A leucine on the final helix of the target, a "sensors of blue-light using FAD" protein from Mesonia, offers a hydrophobic foothold in a stretch rich in lysine and glutamate. That helix and the nearby strands form the site addressed here by a 74-residue helical minibinder.

Target sequence: MRHAICYLSNSNLNFTKEEILKLLIATQEKYEKRNIKGVFLYSERNVFQIIEGETKEVLALWEEKQNDKRHKNIIKIFEEELKTSPFDSYICEYISDDDKFNTEKVNRLHHHLRLLEDKPRNAAEEILKLFLKSR

Starting binder sequence: LSERQKLKEEIKNMPIAIAQFFSGFLKKDNPEVEEQLVKLLRAVAEYHRYELGELDIAEELEEIADLVEEIAKQ

Folding the sequences together gives this model.
């Protein structure tokens, strides 16, 4: 049985672009080893994240996030049991003013969100639009 | 201060940390962002109310949504 949790948070740290990119690479590597899929978006200290994987792994990671002092203002958007994964990997993206016009990147993210049920999908797509448009 | 700015300050000064998070999306005047934020806030409030049974959080999110909606009318 697979599980997905979608949430927002703020980074307590004001990272440089290079530090953010290093964080994304390290996160991607860690989550791939745990067979966690989904998406991680970072824009101006705002974090949007979906973690998806085997139920016990996702719940353990969620507990780790609740205790992680590098994040604050954590807001769960939805939580859902899944029969199949809507993601083929863990996708990490840094969104800057220059990157918001990357249609291929944006289309790939929307494709993955379409596999969620209607209510959680709508909420997650509104968050993605907010990140892309507020820049 | 304009009415828009007064409303933005009201959100920022709400005693809950969630309000400060959402106030960050209102730095620039953008009607499209305001509309999307209202939709998001109401969707998340509905989730907390009906799926999680967290009525206090749901009401706070609805209050923020109401304030953003008022900003959009200015």
């Amino acid at each position: 049985m697979r599980h997905a949790i979608c949430y927002l948070s703020n980074s307590n740290l004001n990272f440089t672009k290079e530090e953010i990119l290093k964080l994304l690479i390290a996160t991607q590597e860690k989550y791939e080893k745990r067979n966690i899929k989904g998406v991680f978006l970072y824009s101006e200290r705002n974090v949007f994240q979906i973690i998806e994987g085997e139920t016990k792994e996702v719940l353990a990671l969620w507990e780790e996030k609740q205790n992680d002092k590098r994040h604050k203002n954590i807001i769960k958007i939805f939580e859902e049991e899944l029969k199949t994964s809507p993601f083929d990997s863990y996708i990490c993206e840094y969104i800057s003013d220059d990157d918001k016009f990357n249609t291929e990147k944006v289309n790939r993210l929307h494709h993955h969100l379409r596999l969620l049920e209607d209510k959680p999908r709508n909420a997650a797509e509104e968050i993605l639009k907010l990140f892309l448009k507020s820049r | 201060l304009s009415e828009r700015q007064k409303l933005k300050e009201e959100i920022k000064n709400m005693p809950i940390a969630i309000a400060q998070f959402f106030s960050g999306f209102l730095k620039k005047d953008n009607p499209e962002v305001e509309e999307q934020l209202v939709k998001l806030l109401r969707a998340v409030a509905e989730y907390h109310r009906y799926e999680l049974g967290e009525l206090d959080i749901a009401e706070e999110l609805e209050e923020i949504a109401d304030l953003v909606e008022e900003i959009a009318k200015q």

The leucine, target L130, initially meets binder F25 from helix 2 and V33 from helix 3. All structures here are predictions, and every shift in binding is a computational model's assessment of them, not a measurement. Each variant is compared with the parent sequence, meaning the best design up to that point, and changes always refer to the binder.

## Variant 1: K12→L/P15→L

Leucines replace K12 in helix 1 and P15 in the following loop, neither of which keeps contact with the target. The variant is predicted to bind far more weakly and is set aside. Its position on the target is uncertain. Losing the proline may disturb the turn into helix 2, but the two changes cannot be separated.

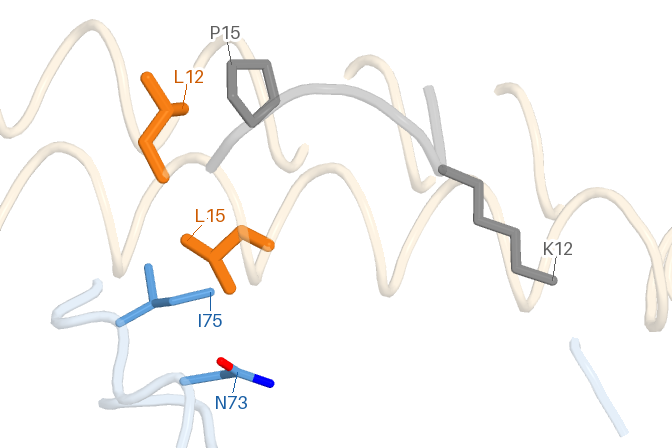
P15→L and K12→L, laid onto the parent's pose near target N73 and I75, with old side chains gray, new ones orange and target residues blue. Here and below, any dashes link polar atoms that lie close in one sampled model; the discussion ignores those that don't recur across predictions.

## Variant 2: I18→F/K27→R

Binder I18 rests against target I75, while the loop residue K27 has no regular partner. With phenylalanine and arginine in their places, predicted binding is essentially unchanged, and the parent sequence stays. F18 still meets I75, and R27 forms a salt bridge with target E44. An exposed ion pair may barely repay the cost of shedding water.

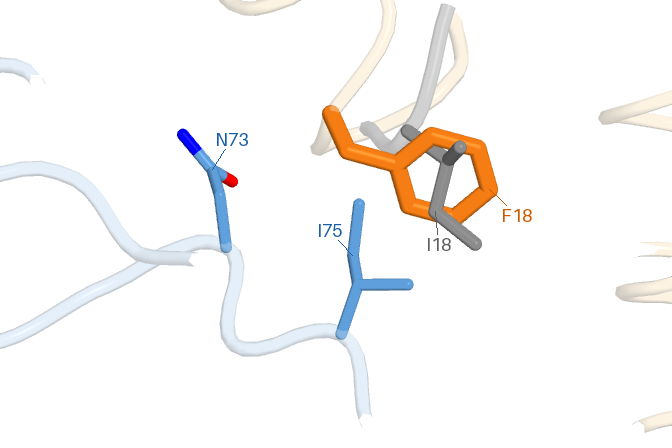
I18→F beside target N73 and I75.

## Variant 3: A17→H/N30→E

Histidine replaces A17, which touches target N73, and glutamate replaces N30, which only grazes target K133. This variant scores about level with the parent sequence and is not kept. H17 reaches target I74 and hydrogen-bonds to its backbone, while E30 finds no lasting partner. Binder Q36 gains a hydrogen bond to target E126, but binder E32 loses its salt bridge to K133, so gains and losses may cancel.

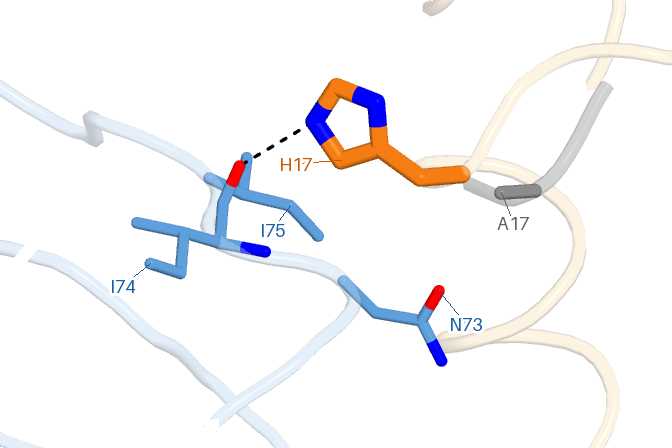
A17→H with target N73, I74 and I75.

## Variant 4: L40→I

In helix 3, L40 lies against target I127. Exchanging it for its isomer leaves predicted binding about the same, so leucine remains. I40 touches target E126 and L130 as well as I127, and binder Q36 gains hydrogen bonds to E126. Rearranging the same bulk apparently adds neighbours without improving the overall fit.

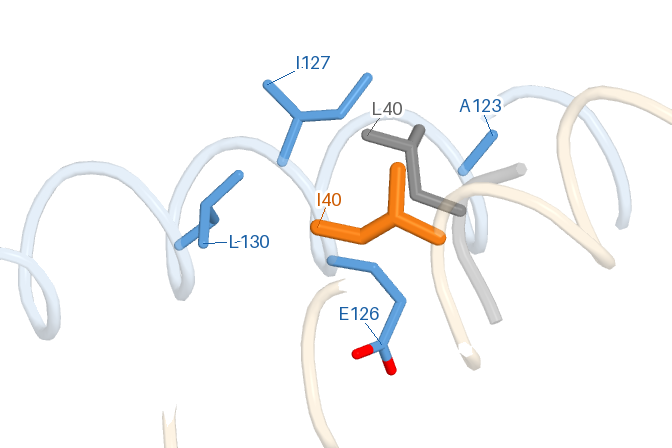
L40→I among target A123, E126, I127 and L130.

## Variant 5: Q36→L/H48→F

Two polar residues of helix 3 become hydrophobic: Q36, which leans on target K129, and H48, which hydrogen-bonds to the backbone of target K76. Predicted binding is sharply reduced, and both changes are dropped. No reliable arrangement of the complex emerges. Phenylalanine cannot make histidine's hydrogen bond, and leucine may suit its charged surroundings poorly, so either could be responsible.

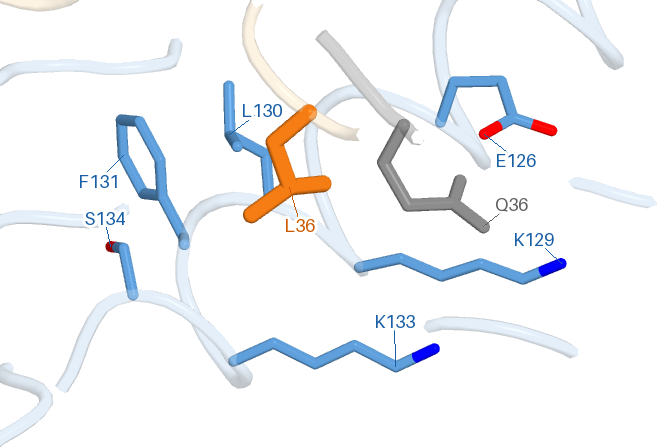
Q36→L, laid onto the parent's pose near target E126, K129, L130 and K133.

## Variant 6: F25→L/E32→K

The ring of F25 covers target L130, F131 and S134, and E32 pairs with target K133. With leucine and lysine substituted, the binder is less likely to bind, by the model, and the parent sequence stands. The new contacts cannot be assigned with confidence. Reduced hydrophobic coverage and repulsion between lysines are both plausible causes.

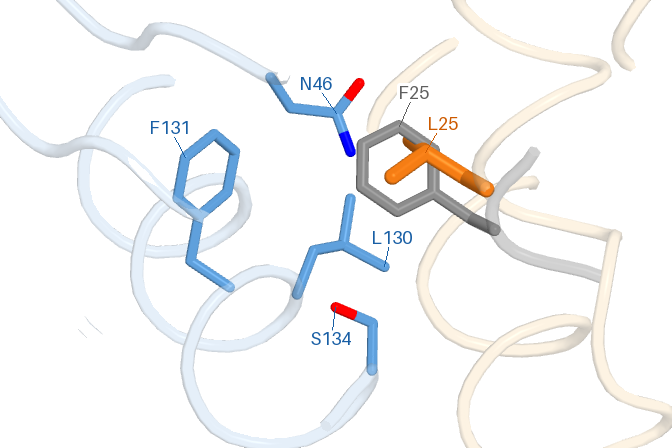
F25→L with target N46, L130, F131 and S134.

## Variant 7: F25→V/Y47→S

Small side chains replace two aromatic ones. F25 contacts target L130, F131 and S134, while Y47 lies on target I77 and F78 and hydrogen-bonds to the backbone of E79. The variant scores below the parent sequence and is discarded. The model cannot place it reliably, perhaps because packing is removed at both ends of the interface at once.

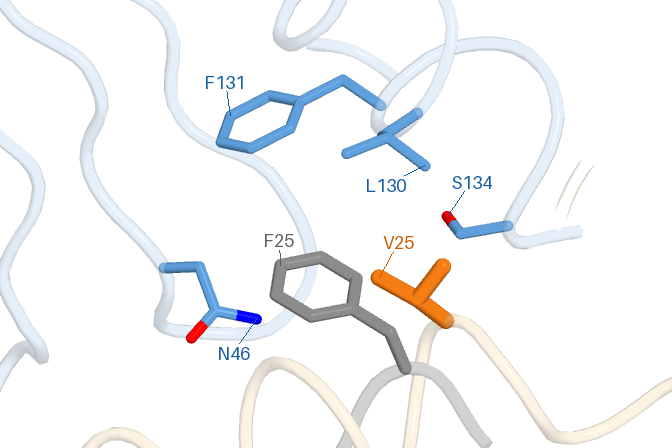
F25→V near target N46, L130, F131 and S134.

## Variant 8: N30→E/E46→W

N30, in glancing contact with target K133, becomes glutamate, and E46, a helix 3 residue with no persistent target contact, becomes tryptophan. Together they are predicted to destabilize the complex, and neither is retained. There is no dependable structure to explain why. N30→E is tolerated in variant 3, which casts suspicion on the tryptophan without isolating it.

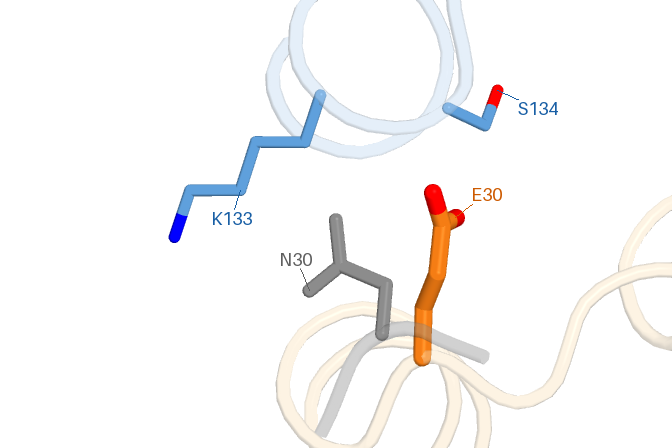
N30→E beside target K133 and S134.

## Variant 9: Q36→E/Y50→D

Acidic residues replace Q36, which rests on target K129, and Y50, which has no stable partner on the target. This variant is predicted to bind far more tightly and becomes the parent sequence.

E36 takes over the salt bridge to target K133 from binder E32 and lies along K129 and L130, though close to the like charge of target E126. D50 merely brushes target K119, yet that lysine now pairs with binder E51 and meets binder Y47. Added negative charge may suit these lysines, although this comparison cannot divide the credit.

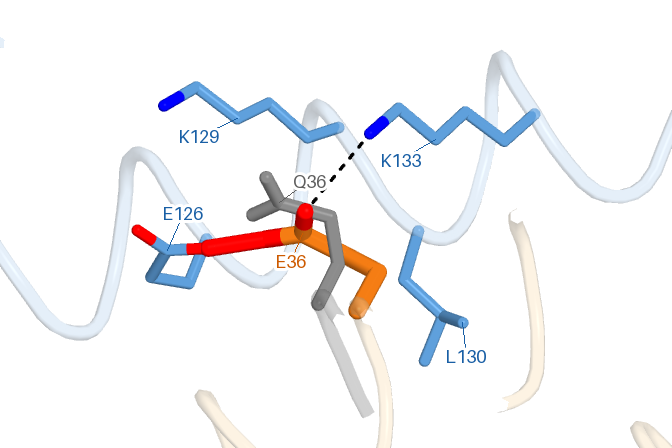
Q36→E among target E126, K129, L130 and K133.

## Variant 10: L52→F

Phenylalanine replaces L52, a helix 3 residue that scarcely reaches target E79. Predicted binding is reduced, so leucine stays. F52 settles against E79, binder Y47 gains a hydrogen bond to target E80, and binder K39 meets target E126. These added contacts do not explain the loss, though a carboxylate offers little to a hydrophobic ring.

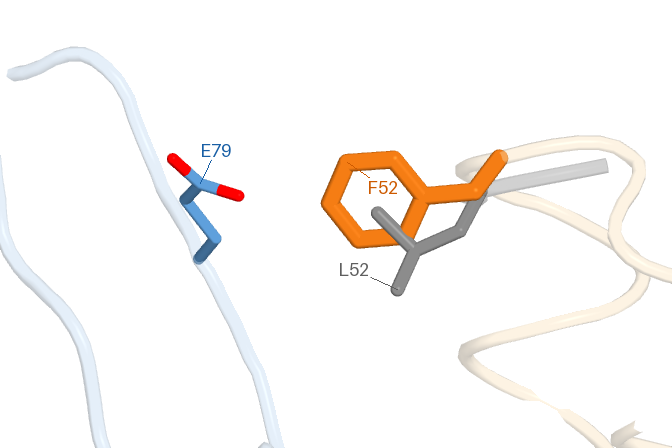
L52→F next to target E79.

## Variant 11: F25→M

In the current parent sequence, F25 touches target N46, L130, F131 and S134. Methionine at this position scores far below phenylalanine and is not adopted. M25 keeps only L130 and F131, and binder E36 loses its salt bridge to target K133, while the binder's loop makes new polar contacts. Since this change is made alone, it suggests that the patch needs the breadth and rigidity of a ring, consistent with variants 6 and 7.

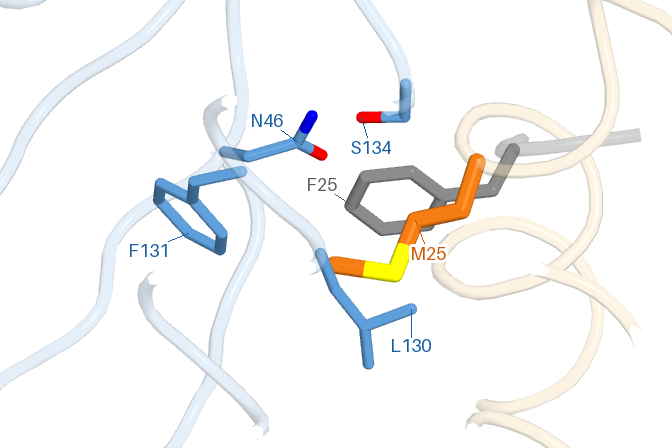
F25→M against target N46, L130, F131 and S134.

## Variant 12: V44→F

V44, which sits on target I77, is enlarged to phenylalanine. The change is predicted to destabilize the complex greatly, and valine is retained. F44 reaches both I77 and target I127, while binder E36 loses touch with target L130. The space between the target's strand and helix may be too tight to take a ring without displacing helix 3.

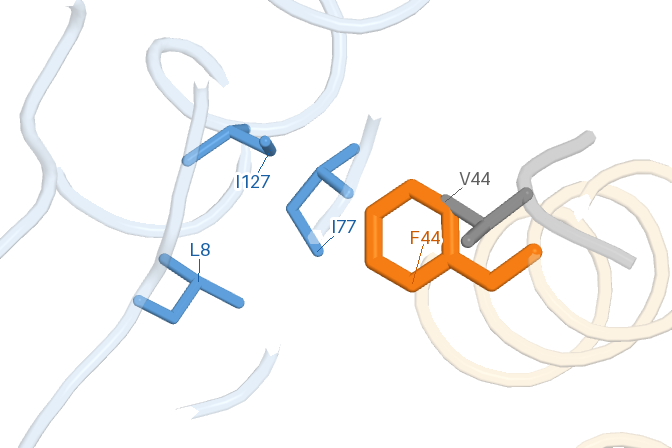
V44→F with target L8, I77 and I127.

## Variant 13: I16→S/E36→Q

Serine replaces I16, a loop residue without sustained target contact. E36, paired with target K133 but close to target E126, returns to glutamine. Predicted binding is improved, and both changes pass into the parent sequence.

Q36 keeps the packing along target K129, L130 and K133, and hydrogen-bonds to K133 and to the side chain and backbone of E126. An amide plausibly relieves the repulsion between carboxylates, though S16, still without a partner, could help through the loop. The result also hints that Y50→D matters in variant 9.

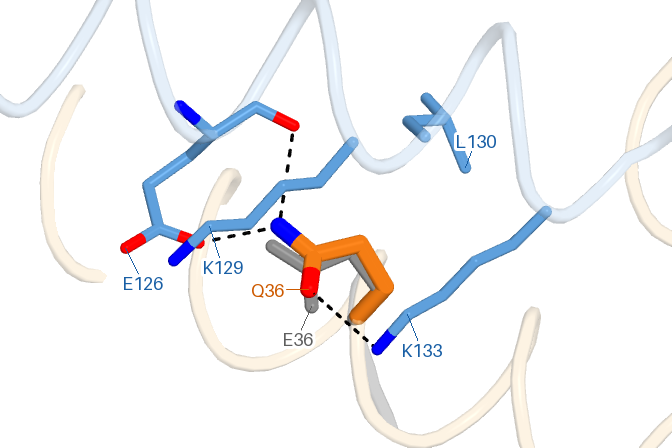
E36→Q among target E126, K129, L130 and K133.

## Variant 14: L40→A

L40, now in contact with target E126 and I127, is trimmed to alanine. The variant scores above the parent sequence and takes its place. A40 touches only E126, but binder F22 now reaches target I127 and L130, and binder F21 reaches target F131. Binder Q36 gives up its hydrogen bond to target K133, and F25 its contact with target N46. Removing bulk, which isoleucine does not do, seems to let the rings of helix 2 settle against the target helix.

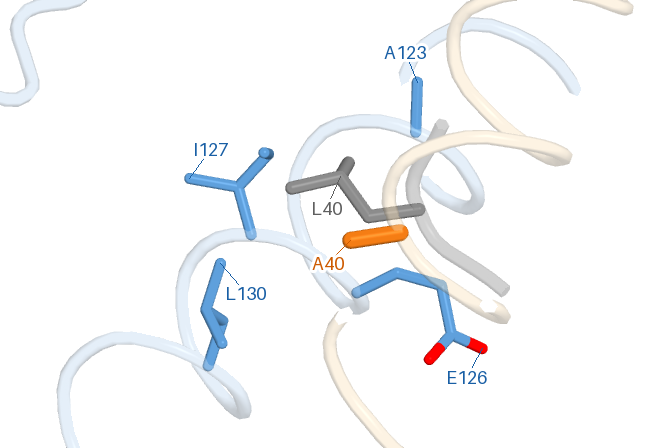
L40→A facing target A123, E126, I127 and L130.

## Variant 15: L37→S

Serine replaces L37, which lies against target L130. The binder is about as likely to bind as before, by the model, and the change is not carried forward. S37 hardly reaches L130 and binder F22 loses target I127, but F25 regains target N46 and Q36 its hydrogen bond to target K133. Other binder residues cover L130, which may make this leucine dispensable.

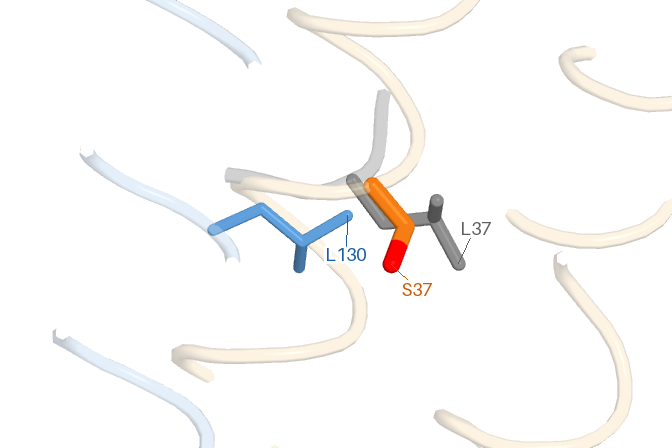
L37→S beside target L130.

## Variant 16: F21→W

F21 nestles among target L8, S9, N10, N46, I75 and F131. With tryptophan there, the binder is predicted to bind much more weakly, so phenylalanine stays. W21 keeps all these neighbours and adds a hydrogen bond to the backbone of S9. However, binder F22 loses target I75, and binder Y47 loses a hydrogen bond to target E80. The larger ring probably fits only by shifting the rest of the binder.

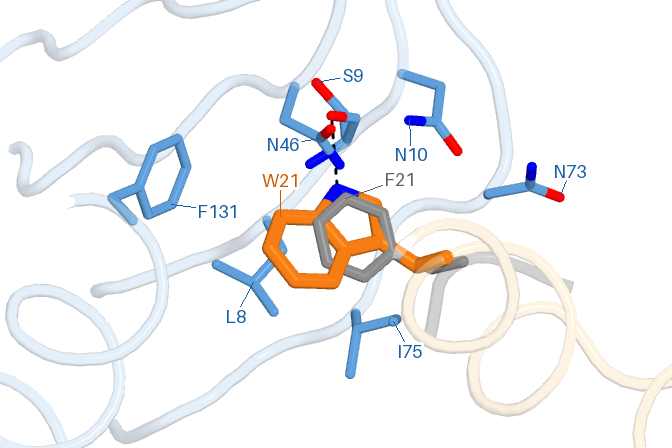
F21→W surrounded by target L8, S9, N10, N46, I75 and F131.

## Variant 17: F21→L/A43→L

Leucine replaces both F21, in its pocket between the target's strands and F131, and A43, which touches target E126. Predicted binding is greatly reduced, and the parent sequence is kept. L21 picks up target N73 but loses N10, N46 and F131, while L43 adds target N122. Binder F22 parts from target I75, I127 and L130. An underfilled pocket, extra bulk against the target helix, or both could account for the result.

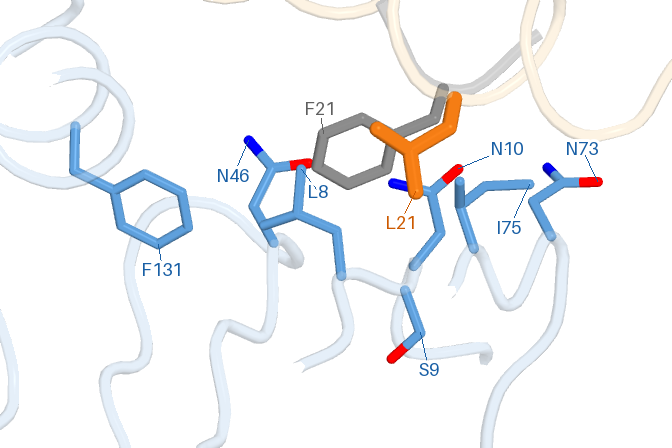
F21→L with target L8, S9, N10, N46, N73, I75 and F131.

## The resulting design and the target's preferences

The best design overall is variant 14. It differs from the start by I16→S/L40→A/Y50→D, is predicted to bind far more tightly, and has a confidently modelled interface.

Final binder sequence: LSERQKLKEEIKNMPSAIAQFFSGFLKKDNPEVEEQLVKALRAVAEYHRDELGELDIAEELEEIADLVEEIAKQ

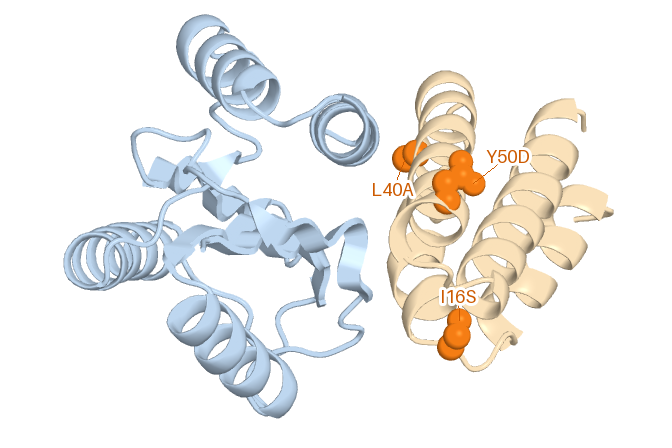
The whole final complex, with the target pale blue, the binder pale orange and the side chains that differ from the start as orange spheres.

The predictions favor a core of phenylalanines on binder helix 2. F21 fills the pocket by target L8, N46 and I75, F22 spans from the strands to I127 and L130, and F25 covers L130, F131 and S134. On helix 3 they favor compact side chains facing the target, with alanine at 40, valine at 44 and possibly alanine at 43.

Around this core, the favored residues can form hydrogen bonds or ion pairs. Binder Q36 engages target E126, Y47 and H48 bond to the backbone of the target strand at E79 and K76, and the acidic D50 and E51 lie by target K119. Binder positions 17, 18 and 37 appear more tolerant.

The changes to avoid are tryptophan at 21, loss of the ring at 25, and phenylalanine at 44 or 52. Paired changes also suggest caution in shrinking F21 or replacing P15, Y47 or H48. Above all, the model favors closely fitted aromatic rings, with neighbours small enough to let them reach the target.